Engineer: The target is a DnaJ protein from Cyanobacteriota, possibly a single domain: MPVTPSEAILGGSVEVPTIDGLVKMTVPKGVRPGQRLRLANKGYPDASGKRGDQLVEIQIAIPSEVSDEEIALYQQIREKEKFNPRQHWL

The starting design is a 68-residue minibinder: SESLYVYIRLEEEADEEDNEPFYVVYFRARSSNGTPIIFEFGYRDEEEAEEAKELLEENAAEILEKNQ

Modelled complex:
Amino acid sequence: MPVTPSEAILGGSVEVPTIDGLVKMTVPKGVRPGQRLRLANKGYPDASGKRGDQLVEIQIAIPSEVSDEEIALYQQIREKEKFNPRQHWL
Amino acid sequence: SESLYVYIRLEEEADEEDNEPFYVVYFRARSSNGTPIIFEFGYRDEEEAEEAKELLEENAAEILEKNQ
Repeated sequence: MPVTPSEAILGGSVEVPTIDGLVKMTVPKGVRPGQRLRLANKGYPDASGKRGDQLVEIQIAIPSEVSDEEIALYQQIREKEKFNPRQHWL
Repeated sequence: SESLYVYIRLEEEADEEDNEPFYVVYFRARSSNGTPIIFEFGYRDEEEAEEAKELLEENAAEILEKNQ
């Protein structure tokens, strides 16, 4: 399930395909890529109609095109951010 | 080509919170335009997961049609 960086950082509501059609799912603020979220009772049903859950694995998607306004906002984020995902690599 | 790849697999996994087994049924396919169609279904009961997998295999074409 791809989400935008803003959806992952701020949280939000996204539509997820299920065997019952599209369902709104809440993306928790600060969700990690590779984290699996559960859609309760959206698993494939057994013969009696009993269902497990659908699991939705989060991926962070980067847009291929970004407006000039959005680029300016990303430049401000780059100036302020302190996170270094490579700090502990040997 | 209209060759569709459908993989339906059941995998036993360990829940990281309690180390109890749980079961994931993976449905992985590609639509005719190459778009991936991926579902993952989680169950605590192995028999429930096996039954769901069998039904999913029987109905795979319908699922692909609905999700293209």

How does it sit?

Analyst: Its third strand pairs with the target's backbone at Asp53 and Leu55, while its helix lies over the target loop containing Tyr44 and Asp46. All structures and binding changes here are computed, not measured.

Engineer: Does p.Val24Leu/p.Leu55Phe/p.Leu56Phe tend to improve or spoil binding? Binder Val24 touches target Leu55. Both binder leucines touch target Tyr44, and the first also reaches Asp46 and Ala47.

Analyst: It tends to spoil predicted binding. No reliable pose emerges. Three larger side chains may crowd the interface, but none can be singled out.

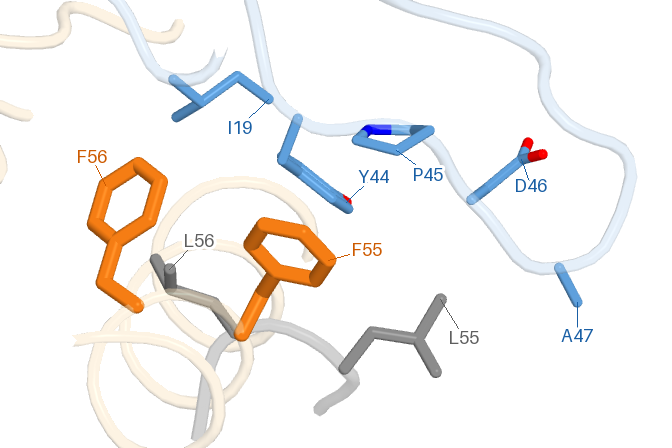
Binder p.Leu55Phe/p.Leu56Phe near target Tyr44, Asp46 and Ala47, with old side chains gray, new ones orange and target residues blue. The close-ups each come from a single predicted structure, whose polar contacts are dashed; a bond that most other predictions lack is treated as absent in the text.

Engineer: True or false: p.Glu13Gln/p.Leu56Ile would boost affinity. Binder Glu13 forms a salt bridge with target Arg36, and binder Leu56 rests on target Tyr44.

Analyst: False; predicted affinity stays level. The glutamine hydrogen-bonds to target Arg36 and the isoleucine still meets target Tyr44, so both seem adequate substitutes.

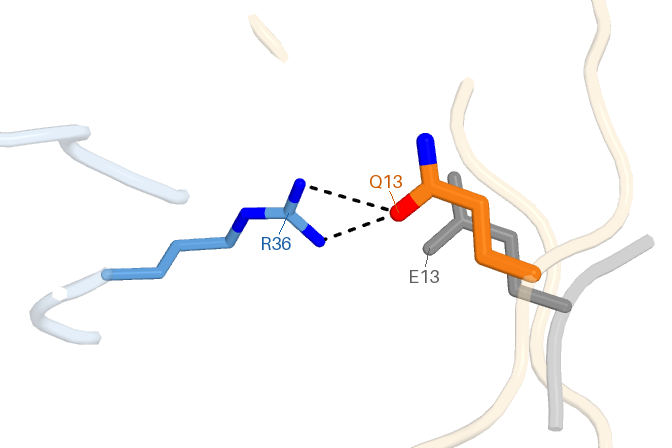
Binder p.Glu13Gln beside target Arg36.

Engineer: True or false: p.Phe39Trp/p.Ile63Met strengthens binding. Binder Phe39 lies against target Thr18, and binder Ile63 against target Tyr44.

Analyst: False; modelled binding is essentially unchanged. The tryptophan only grazes target Pro17 and Gln54, while the methionine touches target Ile19 and Tyr44. Binder Leu55 and Asn59 lose contact with that tyrosine, so gains and losses may cancel.

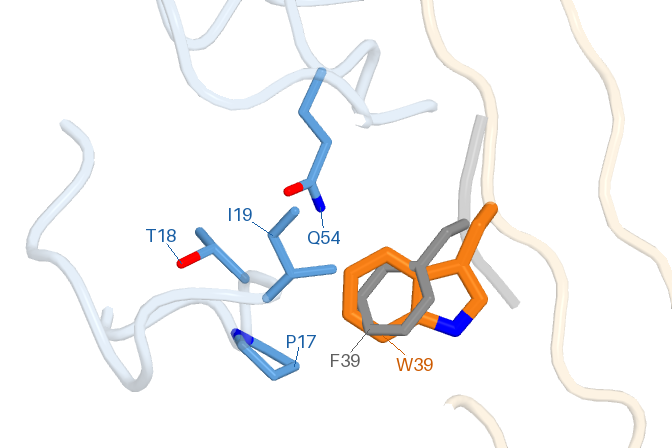
Binder p.Phe39Trp near target Pro17, Thr18, Ile19 and Gln54.

Engineer: Weaker or stronger: the binder with p.Phe41Val/p.Ala52Gly? Its Phe41 nestles among target Ile19, Gly43, Tyr44 and Gln54, and its Ala52 brushes target Tyr44 and Pro45.

Analyst: Weaker, by prediction, with no dependable placement. Losing the ring could leave a hollow, and glycine could loosen the helix.

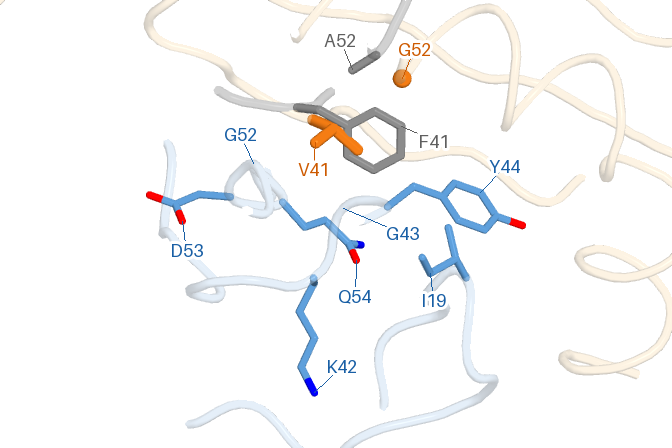
Binder p.Phe41Val/p.Ala52Gly near target Ile19, Gly43, Tyr44 and Gln54.

Engineer: Does p.Val24Tyr/p.Glu48Pro improve or spoil binding? Binder Val24 meets target Leu55, while binder Glu48 touches target Lys50 and sits near the like charge of target Asp46.

Analyst: It is expected to spoil it. The mutant's position is uncertain. Proline may disturb the helix, or tyrosine may be too bulky.

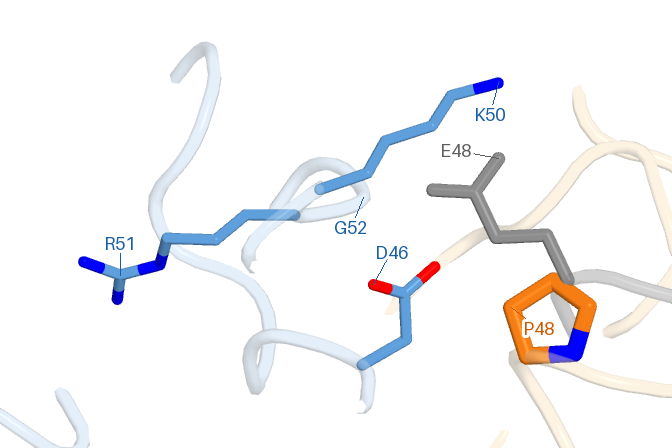
Binder p.Glu48Pro near target Asp46 and Lys50.

Engineer: True or false: p.Tyr43Ala/p.Leu55Asp would raise affinity. Binder Tyr43 hydrogen-bonds to target Tyr44's backbone and touches target Gly52. Binder Leu55 covers target Tyr44, Asp46 and Ala47.

Analyst: False; computed affinity goes down, and no convincing complex forms. Removing a hydrogen-bonding ring and putting another acid beside target Asp46 are both plausible costs.

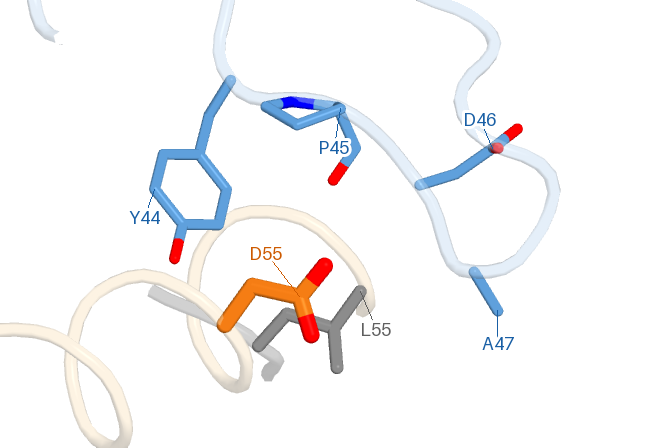
Binder p.Leu55Asp, laid onto the earlier design's pose, near target Tyr44, Asp46 and Ala47.

Engineer: True or false: p.Glu40Arg/p.Lys66Arg strengthens binding. Binder Glu40 pairs with target Leu55's backbone and forms a salt bridge with target Arg36, but lies near target Glu57. Binder Lys66 has no lasting contact.

Analyst: False; predicted binding hardly moves. Binder Arg40 keeps the backbone bond and bridges to target Glu57, but now neighbours target Arg36, apparently trading one attraction and repulsion for another. Binder Arg66 just skims target Ile19.

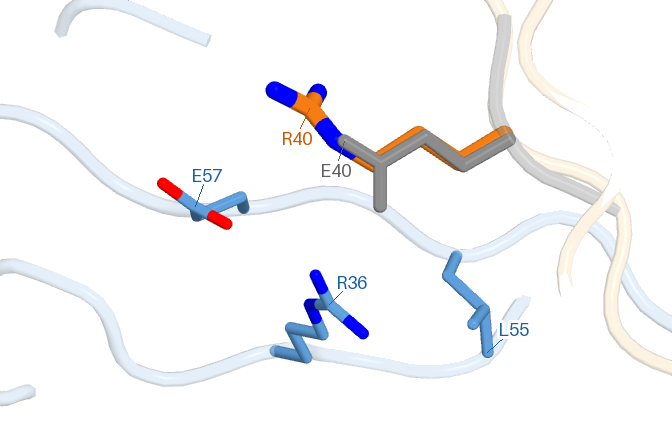
Binder p.Glu40Arg near target Arg36, Leu55 and Glu57.

Engineer: Weaker or stronger: p.Glu13Met/p.Phe41Tyr? Binder Glu13 pairs with target Arg36, and binder Phe41 sits against target Ile19, Gly43, Tyr44 and Gln54.

Analyst: Weaker in the prediction, without a settled pose. Methionine cannot form the salt bridge, and the added hydroxyl may fit poorly where the ring sits.

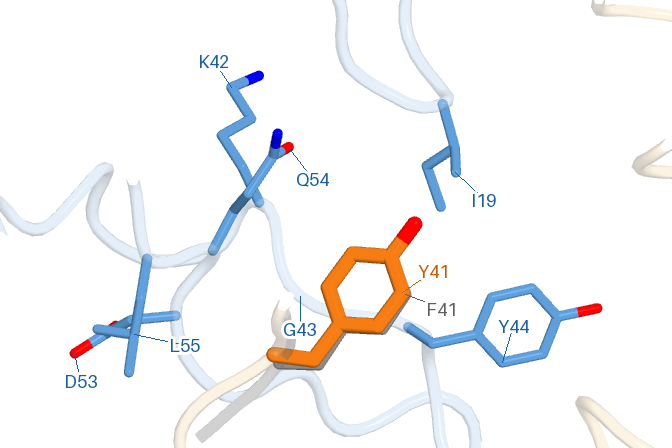
Binder p.Phe41Tyr near target Ile19, Gly43, Tyr44 and Gln54.

Engineer: Does p.Glu13Asp/p.Phe22Met/p.Leu56Ala tend to improve or spoil binding? Binder Glu13 and Leu56 contact target Arg36 and Tyr44 respectively, while binder Phe22 grazes target Arg36, Arg38 and Leu55.

Analyst: It seems to do neither, as modelled. The aspartate bridges to target Arg38, and binder Glu11 takes over target Arg36. The methionine meets target Leu55, and the alanine still reaches target Tyr44. These replacement contacts may compensate for what is removed.

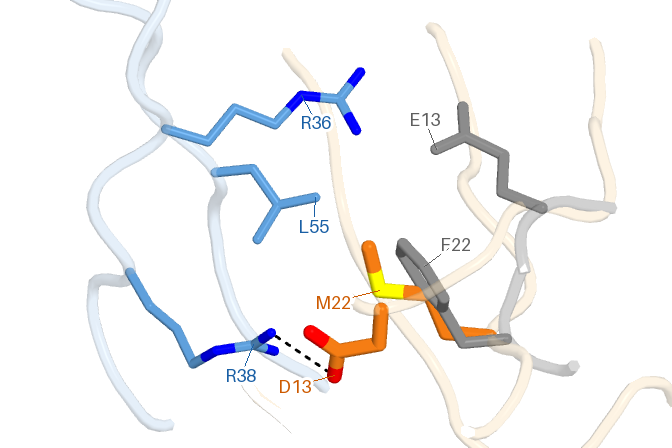
Binder p.Glu13Asp/p.Phe22Met near target Arg36, Arg38 and Leu55.

Engineer: True or false: p.Glu13Tyr/p.Phe41Tyr would boost affinity. This again changes the partner of target Arg36 and the ring beside target Ile19 and Tyr44.

Analyst: False; predicted affinity falls, and the binder finds no clear seat. Both mutants carrying p.Phe41Tyr fare worse, which casts suspicion on the hydroxyl, although both also change binder Glu13.

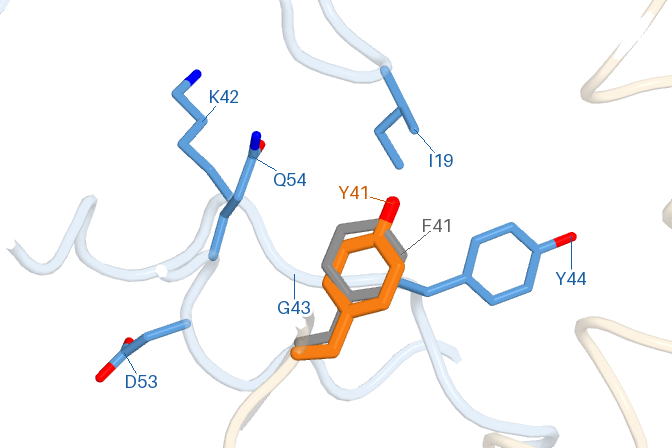
Binder p.Phe41Tyr among target Ile19, Gly43, Tyr44 and Gln54.

Engineer: True or false: p.Glu48Gln/p.Asn67Gln strengthens binding over the starting design, still the best design so far. Binder Glu48 sits by target Asp46 and Lys50, and binder Asn67 lightly touches target Pro17 and Thr18.

Analyst: True, predicted binding improves greatly, and this becomes the best design so far. Binder Gln48 rests against target Asp46 and hydrogen-bonds to it, probably turning repulsion into attraction. Binder Gln67 bonds to target Thr18's backbone, so either mutation, or both, could be responsible.

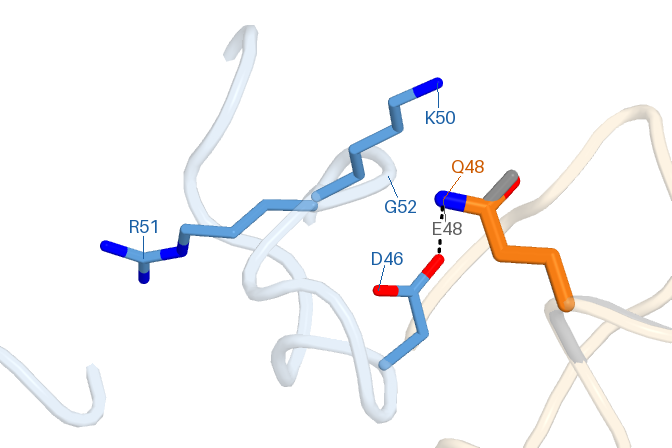
Binder p.Glu48Gln near target Asp46 and Lys50.

Engineer: Weaker or stronger: that design with p.Glu51Lys/p.Leu55Phe? Binder Glu51 lies near the like-charged target Asp46, and binder Leu55 touches target Tyr44, Asp46 and Ala47.

Analyst: Far weaker, by prediction, with no trustworthy pose to explain why. Lysine might seem suited to a nearby acid, but it comes with p.Leu55Phe, now seen in two poorer mutants. That ring may be too large.

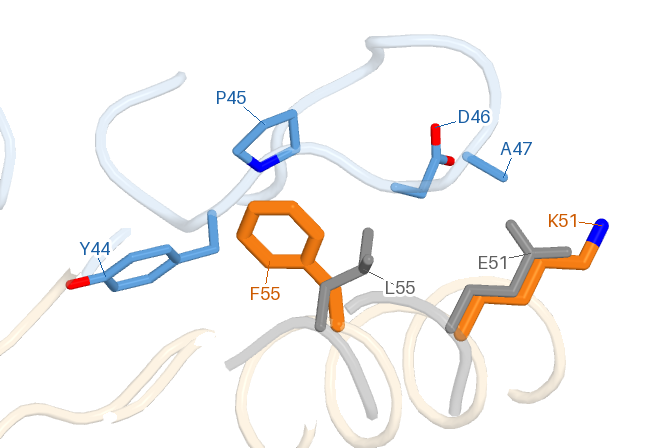
Binder p.Glu51Lys/p.Leu55Phe near target Tyr44, Asp46 and Ala47.

Engineer: Does p.Glu40Asp/p.Ala52Val improve or spoil binding? Binder Glu40 bonds to target Leu55's backbone, between target Arg36 and Glu57. Binder Ala52 hardly reaches target Tyr44, Pro45 and Asp46.

Analyst: It improves modelled binding, and both mutations carry forward. Binder Asp40 keeps the backbone bond and nestles against target Leu55, shedding both the salt bridge and the repulsion. Binder Phe22 also meets that leucine. Binder Val52 presses on target Tyr44 and Asp46, perhaps filling a gap, though the two mutations' effects cannot be separated.

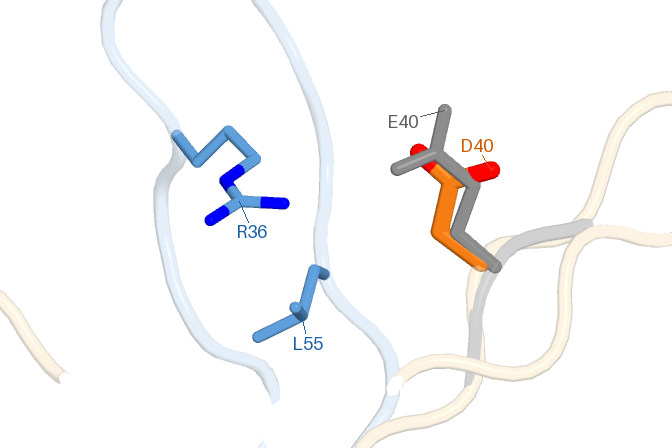
Binder p.Glu40Asp near target Arg36 and Leu55.

Engineer: True or false: adding p.Asp40Asn/p.Tyr43Asn would boost affinity. Binder Asp40 holds target Leu55, while binder Tyr43 bonds to target Tyr44's backbone and covers target Gly52.

Analyst: False; expected affinity goes down. Binder Asn40 keeps its contacts and adds a hydrogen bond to target Leu55's backbone, but binder Asn43 merely brushes target Gly52. Losing the tyrosine's reach is the likelier cause.

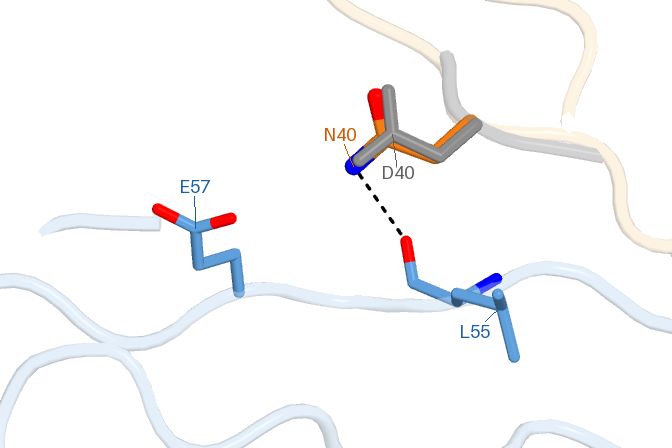
Binder p.Asp40Asn near target Leu55 and Glu57.

Engineer: True or false: p.Phe41Trp/p.Tyr43Arg/p.Glu51Asp strengthens binding. Binder Phe41 touches target Ile19, Gly43, Tyr44 and Gln54, and binder Tyr43 holds target Tyr44 and Gly52. Binder Glu51 bonds to target Ala47's backbone, near target Asp46.

Analyst: False; predicted binding gets far weaker. The tryptophan keeps the same neighbours, and the arginine bonds to the target's backbone and bridges to its Asp46. However, binder Asp51 scarcely reaches the loop, and binder Gln48 loses its hydrogen bond to target Asp46. Those losses may matter, but the contacts do not fully explain so large a drop.

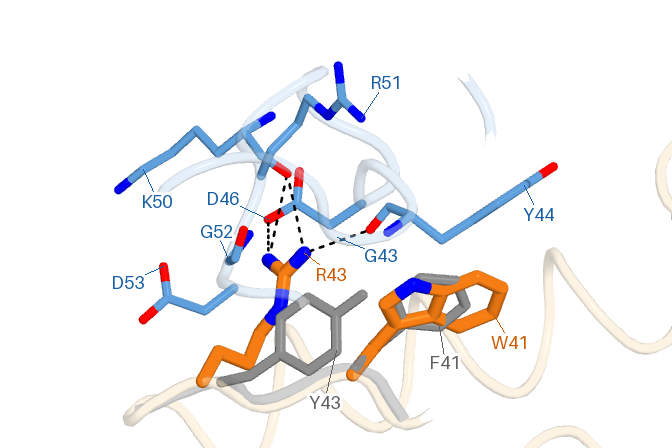
Binder p.Phe41Trp/p.Tyr43Arg near target Tyr44, Asp46, Lys50 and Gly52.

Engineer: Weaker or stronger: the best design so far with p.Leu4Val/p.Gly42Ala/p.Asn59Asp? Binder Leu4 makes no consistent contact, binder Gly42 pairs with target Asp53's backbone, and binder Asn59 now only grazes target Tyr44.

Analyst: Stronger, as computed, and all three are kept. Binder Ala42 retains the pairing and touches target Leu55, while binder Asp59 lies against target Tyr44 and hydrogen-bonds to it. Binder Val4 remains uninvolved. These gains seem to outweigh the losses: binder Phe22 and Val24 leave target Leu55, and binder Asp15 loses a salt bridge to target Arg38.

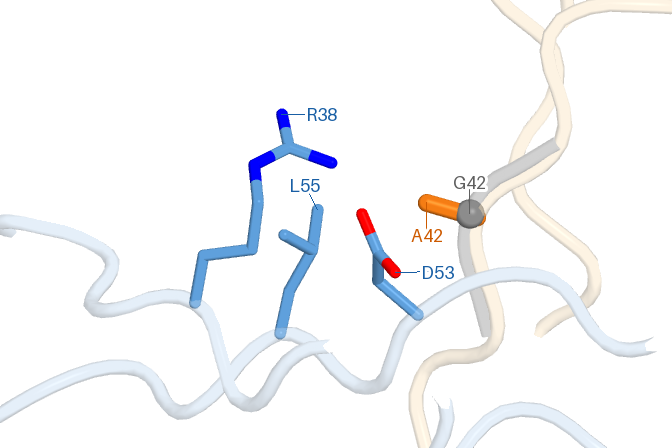
Binder p.Gly42Ala near target Arg38, Asp53 and Leu55.

Engineer: Which design is best overall?

Analyst: The one carrying p.Leu4Val/p.Glu40Asp/p.Gly42Ala/p.Glu48Gln/p.Ala52Val/p.Asn59Asp/p.Asn67Gln, which has a confidently modelled interface and is predicted to bind far better than the start. Its sequence is: SESVYVYIRLEEEADEEDNEPFYVVYFRARSSNGTPIIFDFAYRDEEQAEEVKELLEEDAAEILEKQQ

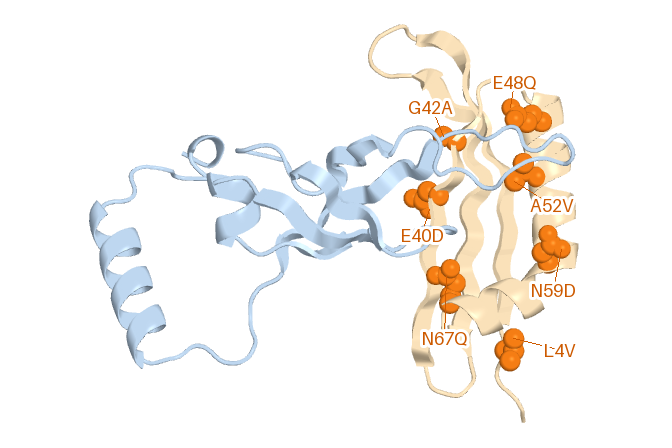
The whole final complex, with the target pale blue, the binder pale orange and side chains that differ from the start as orange spheres.

Engineer: What does this target want from a binder?

Analyst: The predictions favor a strand that pairs with target Asp53 and Leu55 through compact residues, here binder Asp40 and Ala42. Aromatic side chains alternate with them: binder Phe39 on target Thr18 and Ile19, binder Phe41 on target Gly43 and Tyr44, and binder Tyr43 reaching the loop's backbone.

On the helix, they favor surrounding target Tyr44 with moderate aliphatic side chains, binder Val52, Leu56 and Ile63, plus a hydrogen-bond acceptor, binder Asp59. Target Asp46 appears to suit a neutral donor, binder Gln48, with binder Leu55 alongside. Binder Glu13 and Tyr26 give target Arg36 polar partners, with some latitude at position 13.

Because the mutations come in groups, the cautions are inferences. The predictions favor keeping binder Phe41 and Tyr43, avoiding a ring or an acid at binder position 55, leaving positions 24 and 51 alone, and keeping proline and glycine out of the helix where it meets the target.